A tyrosine on one helix of the target, a MIR domain-containing protein from Rhizophagus, meets all three CDRs and the framework of a nanobody binder. Every structure and binding outcome here is a computational prediction, not a measurement.

Target sequence: MNITRYYATVHPEEWVNQVQTICLFNNIKQQEKDILKICKLNIDLQISIPNEINTLKELVKALKTHSTFEIYKSGCKYILDQMIFQGDDATKFLADFRSLCFKAEITNPQEIKNRLLEIYSSNEFFKREFPKKISSVTPIDEIYVLCSKVISESSRVVIDDT

Starting nanobody: EVQLVESGGGVVQPGRSLRLSCAASGFTISDYDMHWVRQAPGKGLEWIGNIGYDGSTKYNPSLKSLVTISRDDSTNTLYLQMNSLRAEDTAIYYCARVPDYPRLTSVDDIMFYWGKGTLVTVSS

Structure prediction before any mutation:
Amino acid sequence: MNITRYYATVHPEEWVNQVQTICLFNNIKQQEKDILKICKLNIDLQISIPNEINTLKELVKALKTHSTFEIYKSGCKYILDQMIFQGDDATKFLADFRSLCFKAEITNPQEIKNRLLEIYSSNEFFKREFPKKISSVTPIDEIYVLCSKVISESSRVVIDDT
Amino acid sequence: EVQLVESGGGVVQPGRSLRLSCAASGFTISDYDMHWVRQAPGKGLEWIGNIGYDGSTKYNPSLKSLVTISRDDSTNTLYLQMNSLRAEDTAIYYCARVPDYPRLTSVDDIMFYWGKGTLVTVSS
């Protein structure tokens, strides 16, 4: 059974889910105590967690409290900072962007908007229209829908000029 | 097995220079964007800069005049040169392998690798 050692290389919830999946594929009992024991044995020794962790939910919380999780989130934010839309697959780009925000635990709608304002600086239509339309929008789902819509509108302008 | 090991930290007087090393194993350092970050006591992470797989460098504007990042592909080693050290430069310094988004095929498969850090204390 080959379980990746946890050292803030992935999100703690994703890592625990990977351990659970490996145990399932190897026909190991799915009792929470057994999974928790396997997880604890595969956390890097430099990551200190409280001895009195009795559930997977408590384990994930402890891993998120450790300073190595701050390093992980910073790495996700760095990738977000270098994401520039090149005009091709908006659906994939925005799905990747949204996934990285989730991994970095970026939940503030204003922060998400500020980052999205910078993704398509090469397109004059987007630069002009997106800031106007996004300023009053707060629900995160609506922010991404609007971003996708403005990108789609920018493509129609290019197509109509053939 | 991907591994990053920082060294060269220690106690150093203000105004002096220090060079940190990051020995990489399990991968070829020139195939990736490599970064230096630091964390001062009781503070958040601060990005210092990077060297891209293409050899280009970028730096935190507040540190640009004080730091230089380089690598030696023959020894698979990343370097951070720091000059004119100040008390506020006291921190744990980490090197990191971070995926380059334009070459990344899936964000769901992202794996970040961090060294264990080396402590630099600037004290008179």

Numbering is sequential along each chain. That tyrosine is target Tyr78, and the binder's CDR3 also reaches a loop around target Thr9 and a helical surface around target Asp96. Each mutant alters the working design, the best binder so far.

Binder Val98 touches target Tyr78 and Ile79, while binder Ile110 only grazes the surface. Is Val98→Ile with Ile110→Met likely to gain or lose affinity? A large gain is predicted, and both changes enter the working design. Ile98 keeps the same partners, while Met110 rests against target Ile79, Leu100 and Lys103. Its longer, flexible chain may fit better, though neither change is tested alone.

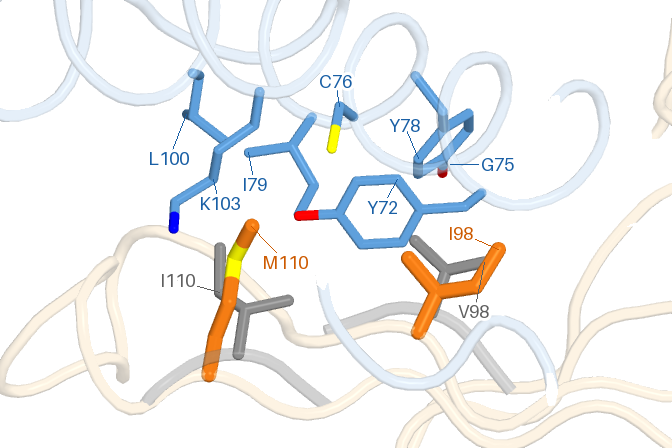
Val98→Ile and Ile110→Met, with old side chains gray, new ones orange, and target residues including Tyr78, Ile79 and Leu100 blue. Dashes in these pictures mark polar contacts in a single prediction; the text goes by what most predictions agree on, which may be fewer bonds.

Binder Phe112 forms a backbone hydrogen bond with target Thr9 and lies against Thr9, Gly75, Cys76 and Ile79. Would you expect Phe112→Trp to destabilise the complex? Yes, the predicted loss is large, so Phe112 stays. No reliable binding arrangement emerges, perhaps because the double ring cannot fit between loop and helix.

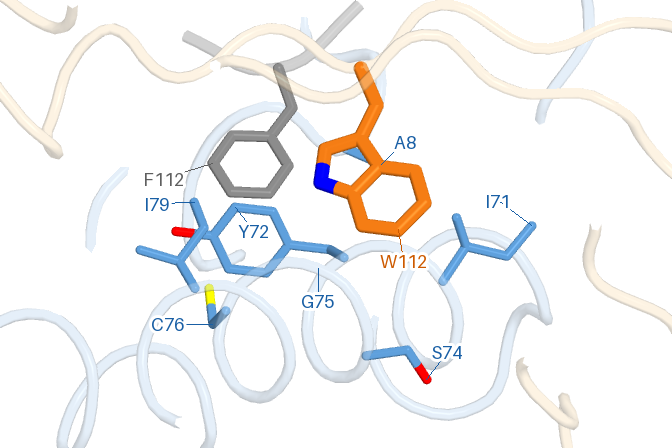
Phe112→Trp beside target Tyr72, Gly75, Cys76 and Ile79.

Binder Val107 touches target Asp96 and Leu100, and binder Met111 touches target Thr4 and Val10. Does Val107→Tyr with Met111→Leu make a weaker binder? Yes, it is predicted to be weaker and is dropped. Tyr107 hydrogen-bonds to target Gln18 instead, and Leu111 only brushes the loop. The bulky tyrosine may displace CDR3.

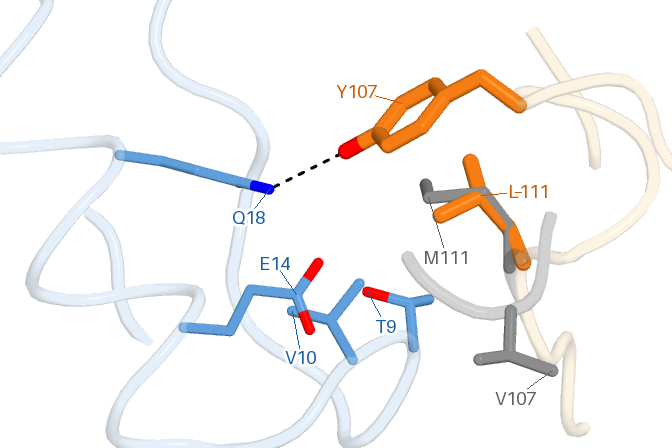
Val107→Tyr and Met111→Leu near target Val10 and Gln18, with the old binder laid onto the new pose.

Binder Tyr101 sits against target Ile79, Met83, Phe93 and Asp96, hydrogen-bonding to the last. After Tyr101→Phe, does binding go down? Yes, predicted binding falls sharply, and Tyr101 stays. The mutant cannot be placed with confidence. Only a hydroxyl is removed, which suggests that its bond to Asp96 anchors CDR3.

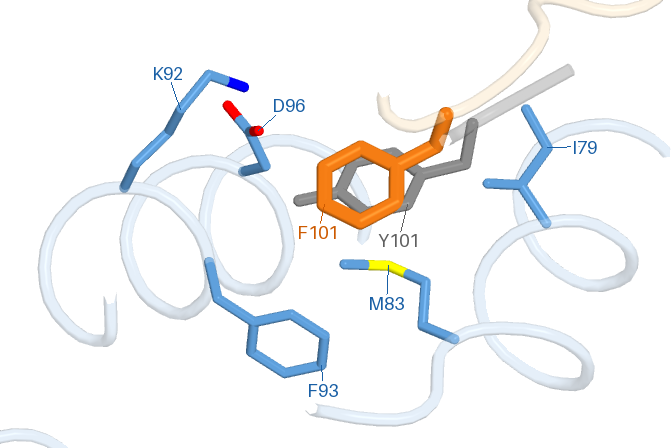
Tyr101→Phe beside target Met83, Phe93 and Asp96.

Binder Asp108 hydrogen-bonds to target Ser99, and binder Met110 touches target Ile79, Leu100 and Lys103. Is Asp108→Glu with Met110→Leu expected to keep, gain or lose binding? It is expected to keep it, and the working design stands. Glu108 retains the bond and adds a salt bridge to target Lys103, but nears target Glu14, so attraction and repulsion may cancel. Leu110 touches only Ile79.

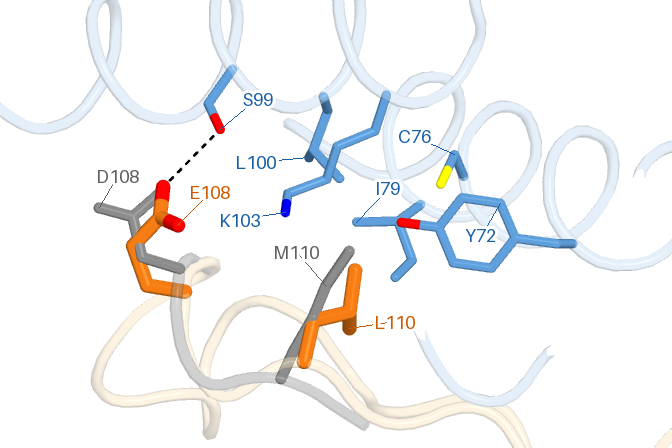
Asp108→Glu and Met110→Leu beside target Ile79, Ser99 and Lys103.

Binder Val107 lies on target Asp96 and Leu100, and binder Met111 on target Thr4 and Val10. Is Val107→Lys with Met111→Leu likely to gain or lose affinity? A large loss is predicted, and neither is kept. Lys107 finds no lasting partner, while Leu111 retains only Val10. Lysine may suit the nonpolar Leu100 poorly, though Leu111 could share the blame.

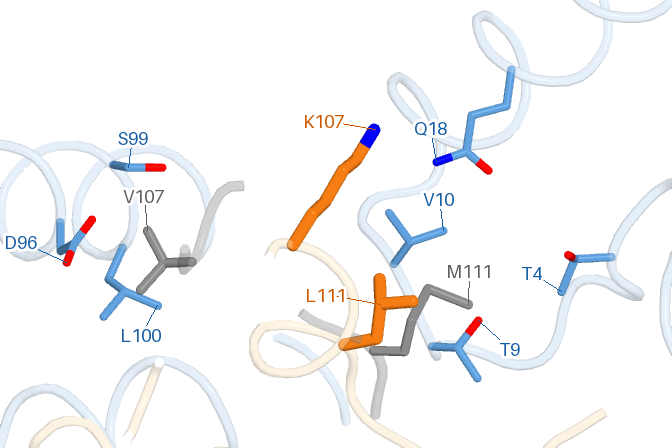
Val107→Lys and Met111→Leu beside target Val10, Asp96 and Leu100.

Binder Asp100 has no consistent contact, whereas binder Met110 spans target Ile79, Leu100 and Lys103. Would you expect Asp100→Thr with Met110→Ile to destabilise the complex? Yes, the modelled complex is much less stable, and both are discarded. Thr100 remains unengaged and Ile110 again merely skims the target. Branching near the backbone may fit badly at 110, though Thr100 could also alter the loop's shape.

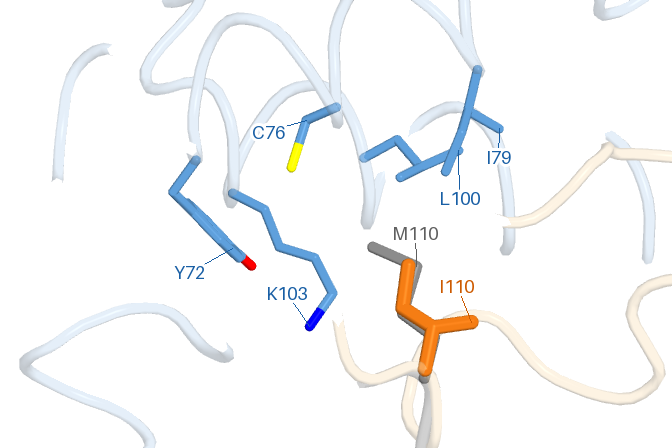
Met110→Ile beside target Ile79, Leu100 and Lys103.

Binder His35, in CDR1, touches target Tyr78, and binder Phe112 bridges target Thr9 and the Gly75 helix. Does His35→Leu with Phe112→Tyr make a weaker binder? Yes, far weaker by prediction, so neither is adopted. Leu35 and the binder's Trp47 both lose Tyr78. Tyr112 keeps its backbone bond but leaves target Cys76 and Ile79 for Tyr72. Either disturbance could be responsible.

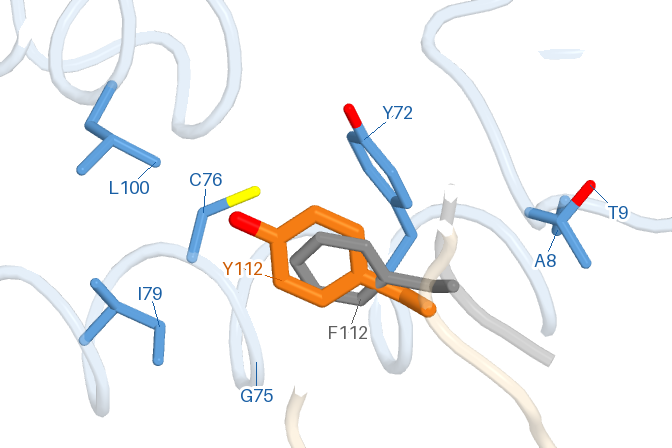
Phe112→Tyr beside target Thr9, Tyr72 and Gly75.

Binder Met110 and Phe112 both lean on target Ile79. After Met110→Lys with Phe112→His, does binding go down? Yes, computed binding declines, and the working design stands. Lys110 makes no stable contact, His112 keeps the backbone bond but loses Ile79, and binder Val107 leaves its partners. Polar side chains probably suit this greasy patch less well.

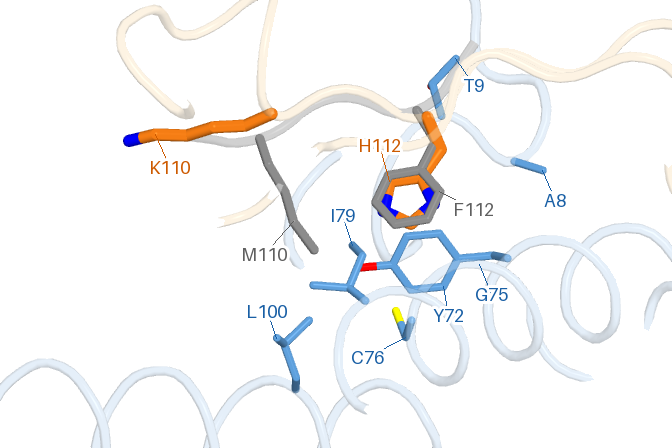
Met110→Lys and Phe112→His beside target Thr9, Tyr72 and Ile79.

Binder Met110 contacts target Ile79, Leu100 and Lys103. Is Met110→Leu alone expected to keep, gain or lose binding? Predicted binding is about the same, and Met110 stays. Leu110 holds only Ile79, and binder Asp108 loses its bond to target Ser99. The lost contacts therefore seem dispensable here.

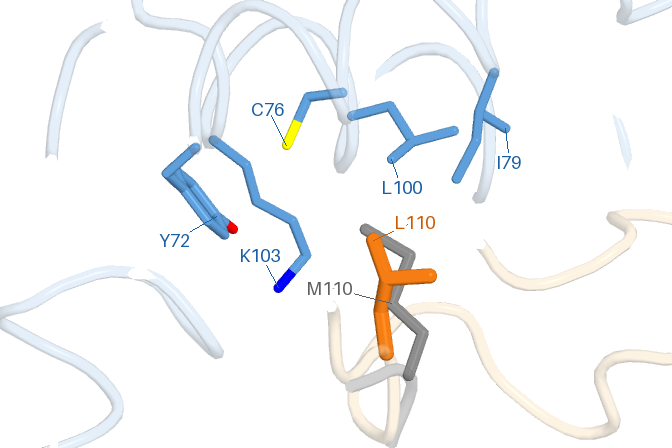
Met110→Leu beside target Ile79, Leu100 and Lys103.

Binder Asp108 bonds to target Ser99, and binder Phe112 lies between target Thr9 and the Gly75 helix. Is Asp108→Arg with Phe112→Thr likely to gain or lose affinity? A large loss is predicted, and both are dropped. With no dependable pose, contacts offer no explanation. Arginine might repel target Lys103, or threonine might be too polar.

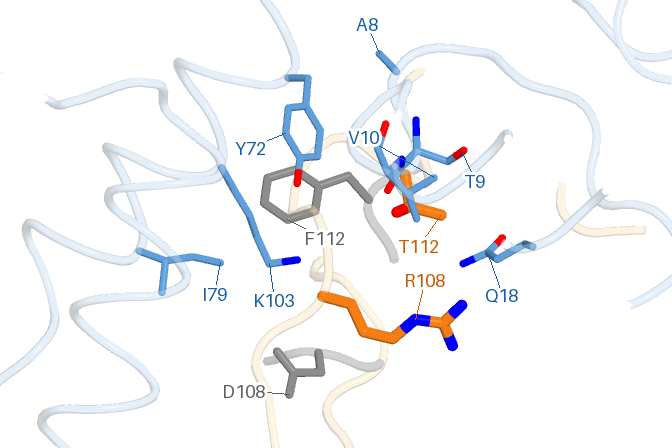
Asp108→Arg and Phe112→Thr, laid onto the earlier design's pose, near target Thr9, Ile79 and Lys103.

Binder Thr105 grazes target Lys92, while binder Phe112 covers target Thr9, Gly75, Cys76 and Ile79. Would you expect Thr105→Tyr with Phe112→Val to destabilise the complex? No, it is predicted to be stabilised, and both join the working design. Tyr105 still only grazes Lys92, while Val112 keeps the backbone bond and touches target Tyr72. Binder Val107 gains target Lys103, and binder Lys116 hydrogen-bonds to target Gln46. The binder may settle more comfortably, but neither change can be credited separately.

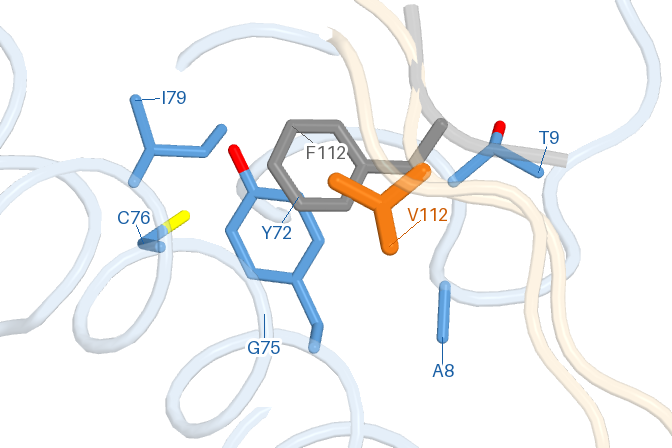
Phe112→Val beside target Thr9, Tyr72 and Gly75.

Binder Met111 now rests on target Thr9 and Val10. Does Met111→Arg make a weaker binder? No, a stronger one is predicted, and the change is carried forward. Arg111 keeps both contacts and adds a hydrogen bond to Thr9. Its long stem probably substitutes for methionine while its polar tip offers bonding partners.

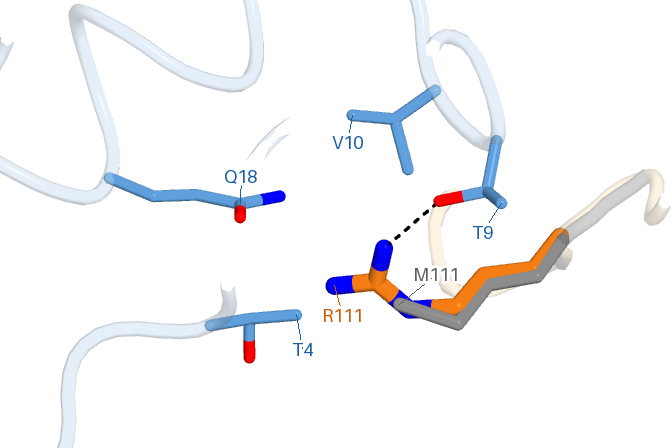
Met111→Arg beside target Thr9 and Val10.

Binder Tyr101 touches target Met83, Phe93 and Asp96, still bonding to Asp96. After Tyr101→Ala, does binding go down? Yes, modelled binding drops steeply, so Tyr101 remains. Ala101 reaches only Met83, and binder Arg111 loses its bond to target Thr9. Removing both ring and hydroxyl apparently loosens CDR3 more widely.

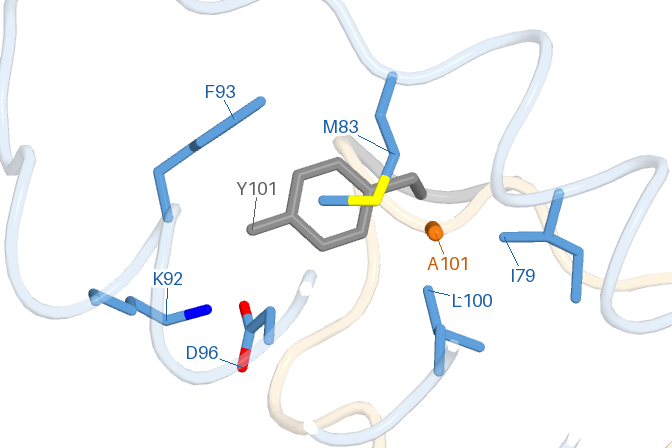
Tyr101→Ala beside target Met83, Phe93 and Asp96.

Binder Ile98 lies on target Gly75 and Ile79, and binder Tyr101 bonds to target Asp96. Is Ile98→Thr with Tyr101→His expected to keep, gain or lose binding? A large loss is expected, and neither is kept. No trustworthy complex is modelled. Histidine may be too short to reach Asp96, and threonine offers less nonpolar surface.

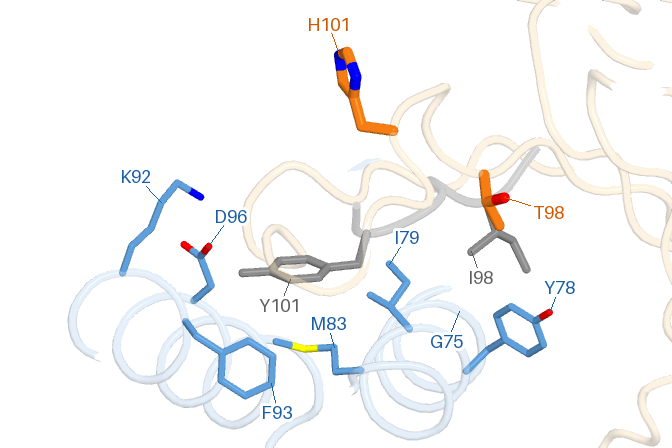
Ile98→Thr and Tyr101→His, laid onto the earlier design's pose, near target Ile79 and Asp96.

Binder Val107 touches target Asp96, Leu100 and Lys103, while binder Arg111 holds target Thr9 and Val10. Is Val107→Ile with Arg111→Ile likely to gain or lose affinity? Predicted affinity falls greatly, and the working design stands. Ile107 loses Lys103, and Ile111 gives up Val10 and the hydrogen bond. The lost bond plausibly matters, though extra bulk at 107 may contribute.

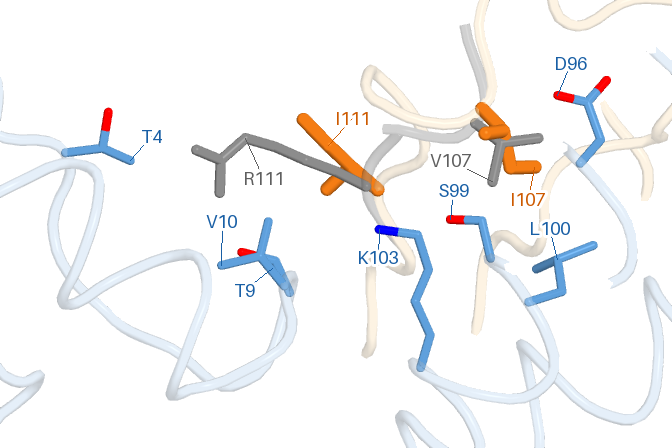
Val107→Ile and Arg111→Ile beside target Thr9, Val10, Asp96 and Leu100.

Binder Val112 pairs with the backbone of target Thr9 and touches Tyr72, while binder Tyr113 leans on Thr9. Would you expect Val112→Ile with Tyr113→Trp to destabilise the complex? No, predicted stability stays about level, and neither is adopted. Ile112 adds target Gly75 and Cys76, and Trp113 keeps Thr9. Extra packing here seems to buy little.

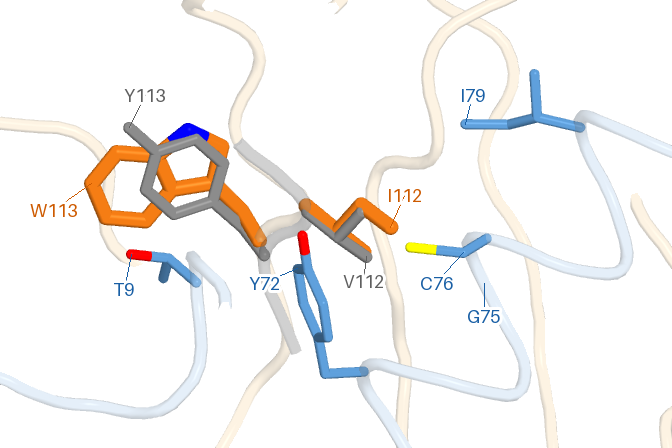
Val112→Ile and Tyr113→Trp beside target Thr9, Tyr72, Gly75 and Cys76.

The best design overall carries Val98→Ile, Thr105→Tyr, Ile110→Met, Met111→Arg and Phe112→Val, and is predicted to bind far better than the starting nanobody.

Final sequence: EVQLVESGGGVVQPGRSLRLSCAASGFTISDYDMHWVRQAPGKGLEWIGNIGYDGSTKYNPSLKSLVTISRDDSTNTLYLQMNSLRAEDTAIYYCARIPDYPRLYSVDDMRVYWGKGTLVTVSS

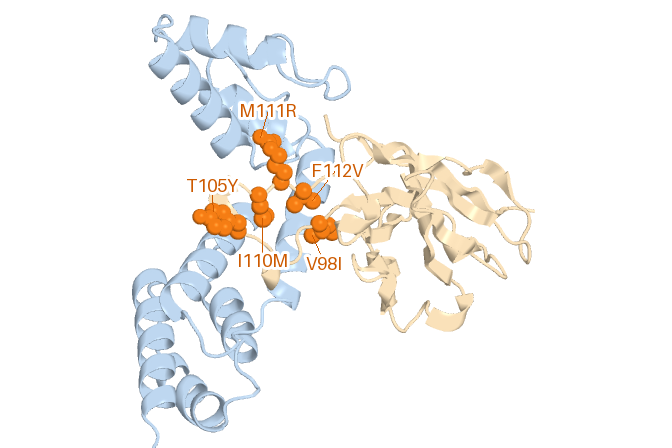
The whole final complex, with the target pale blue, the binder pale orange and side chains that differ from the start as orange spheres.

The predictions favor a binder with tyrosine at 101, bonded to target Asp96, and arginine at 111, bonded to target Thr9. They favor methionine or leucine at binder position 110, against target Ile79, and a modest nonpolar side chain such as valine or isoleucine at 112, whose backbone pairs with Thr9. Binder Ile98, a compact Val107, and the cluster of His35, Trp47 and Asn50 around target Tyr78 appear worth keeping, although no single change tests them.

The predictions argue most directly against removing the hydroxyl at binder position 101 or placing tryptophan at 112. Paired changes also caution against bulk or charge at 107, isoleucine or lysine at 110, branched nonpolar residues at 111, and polar side chains at 112.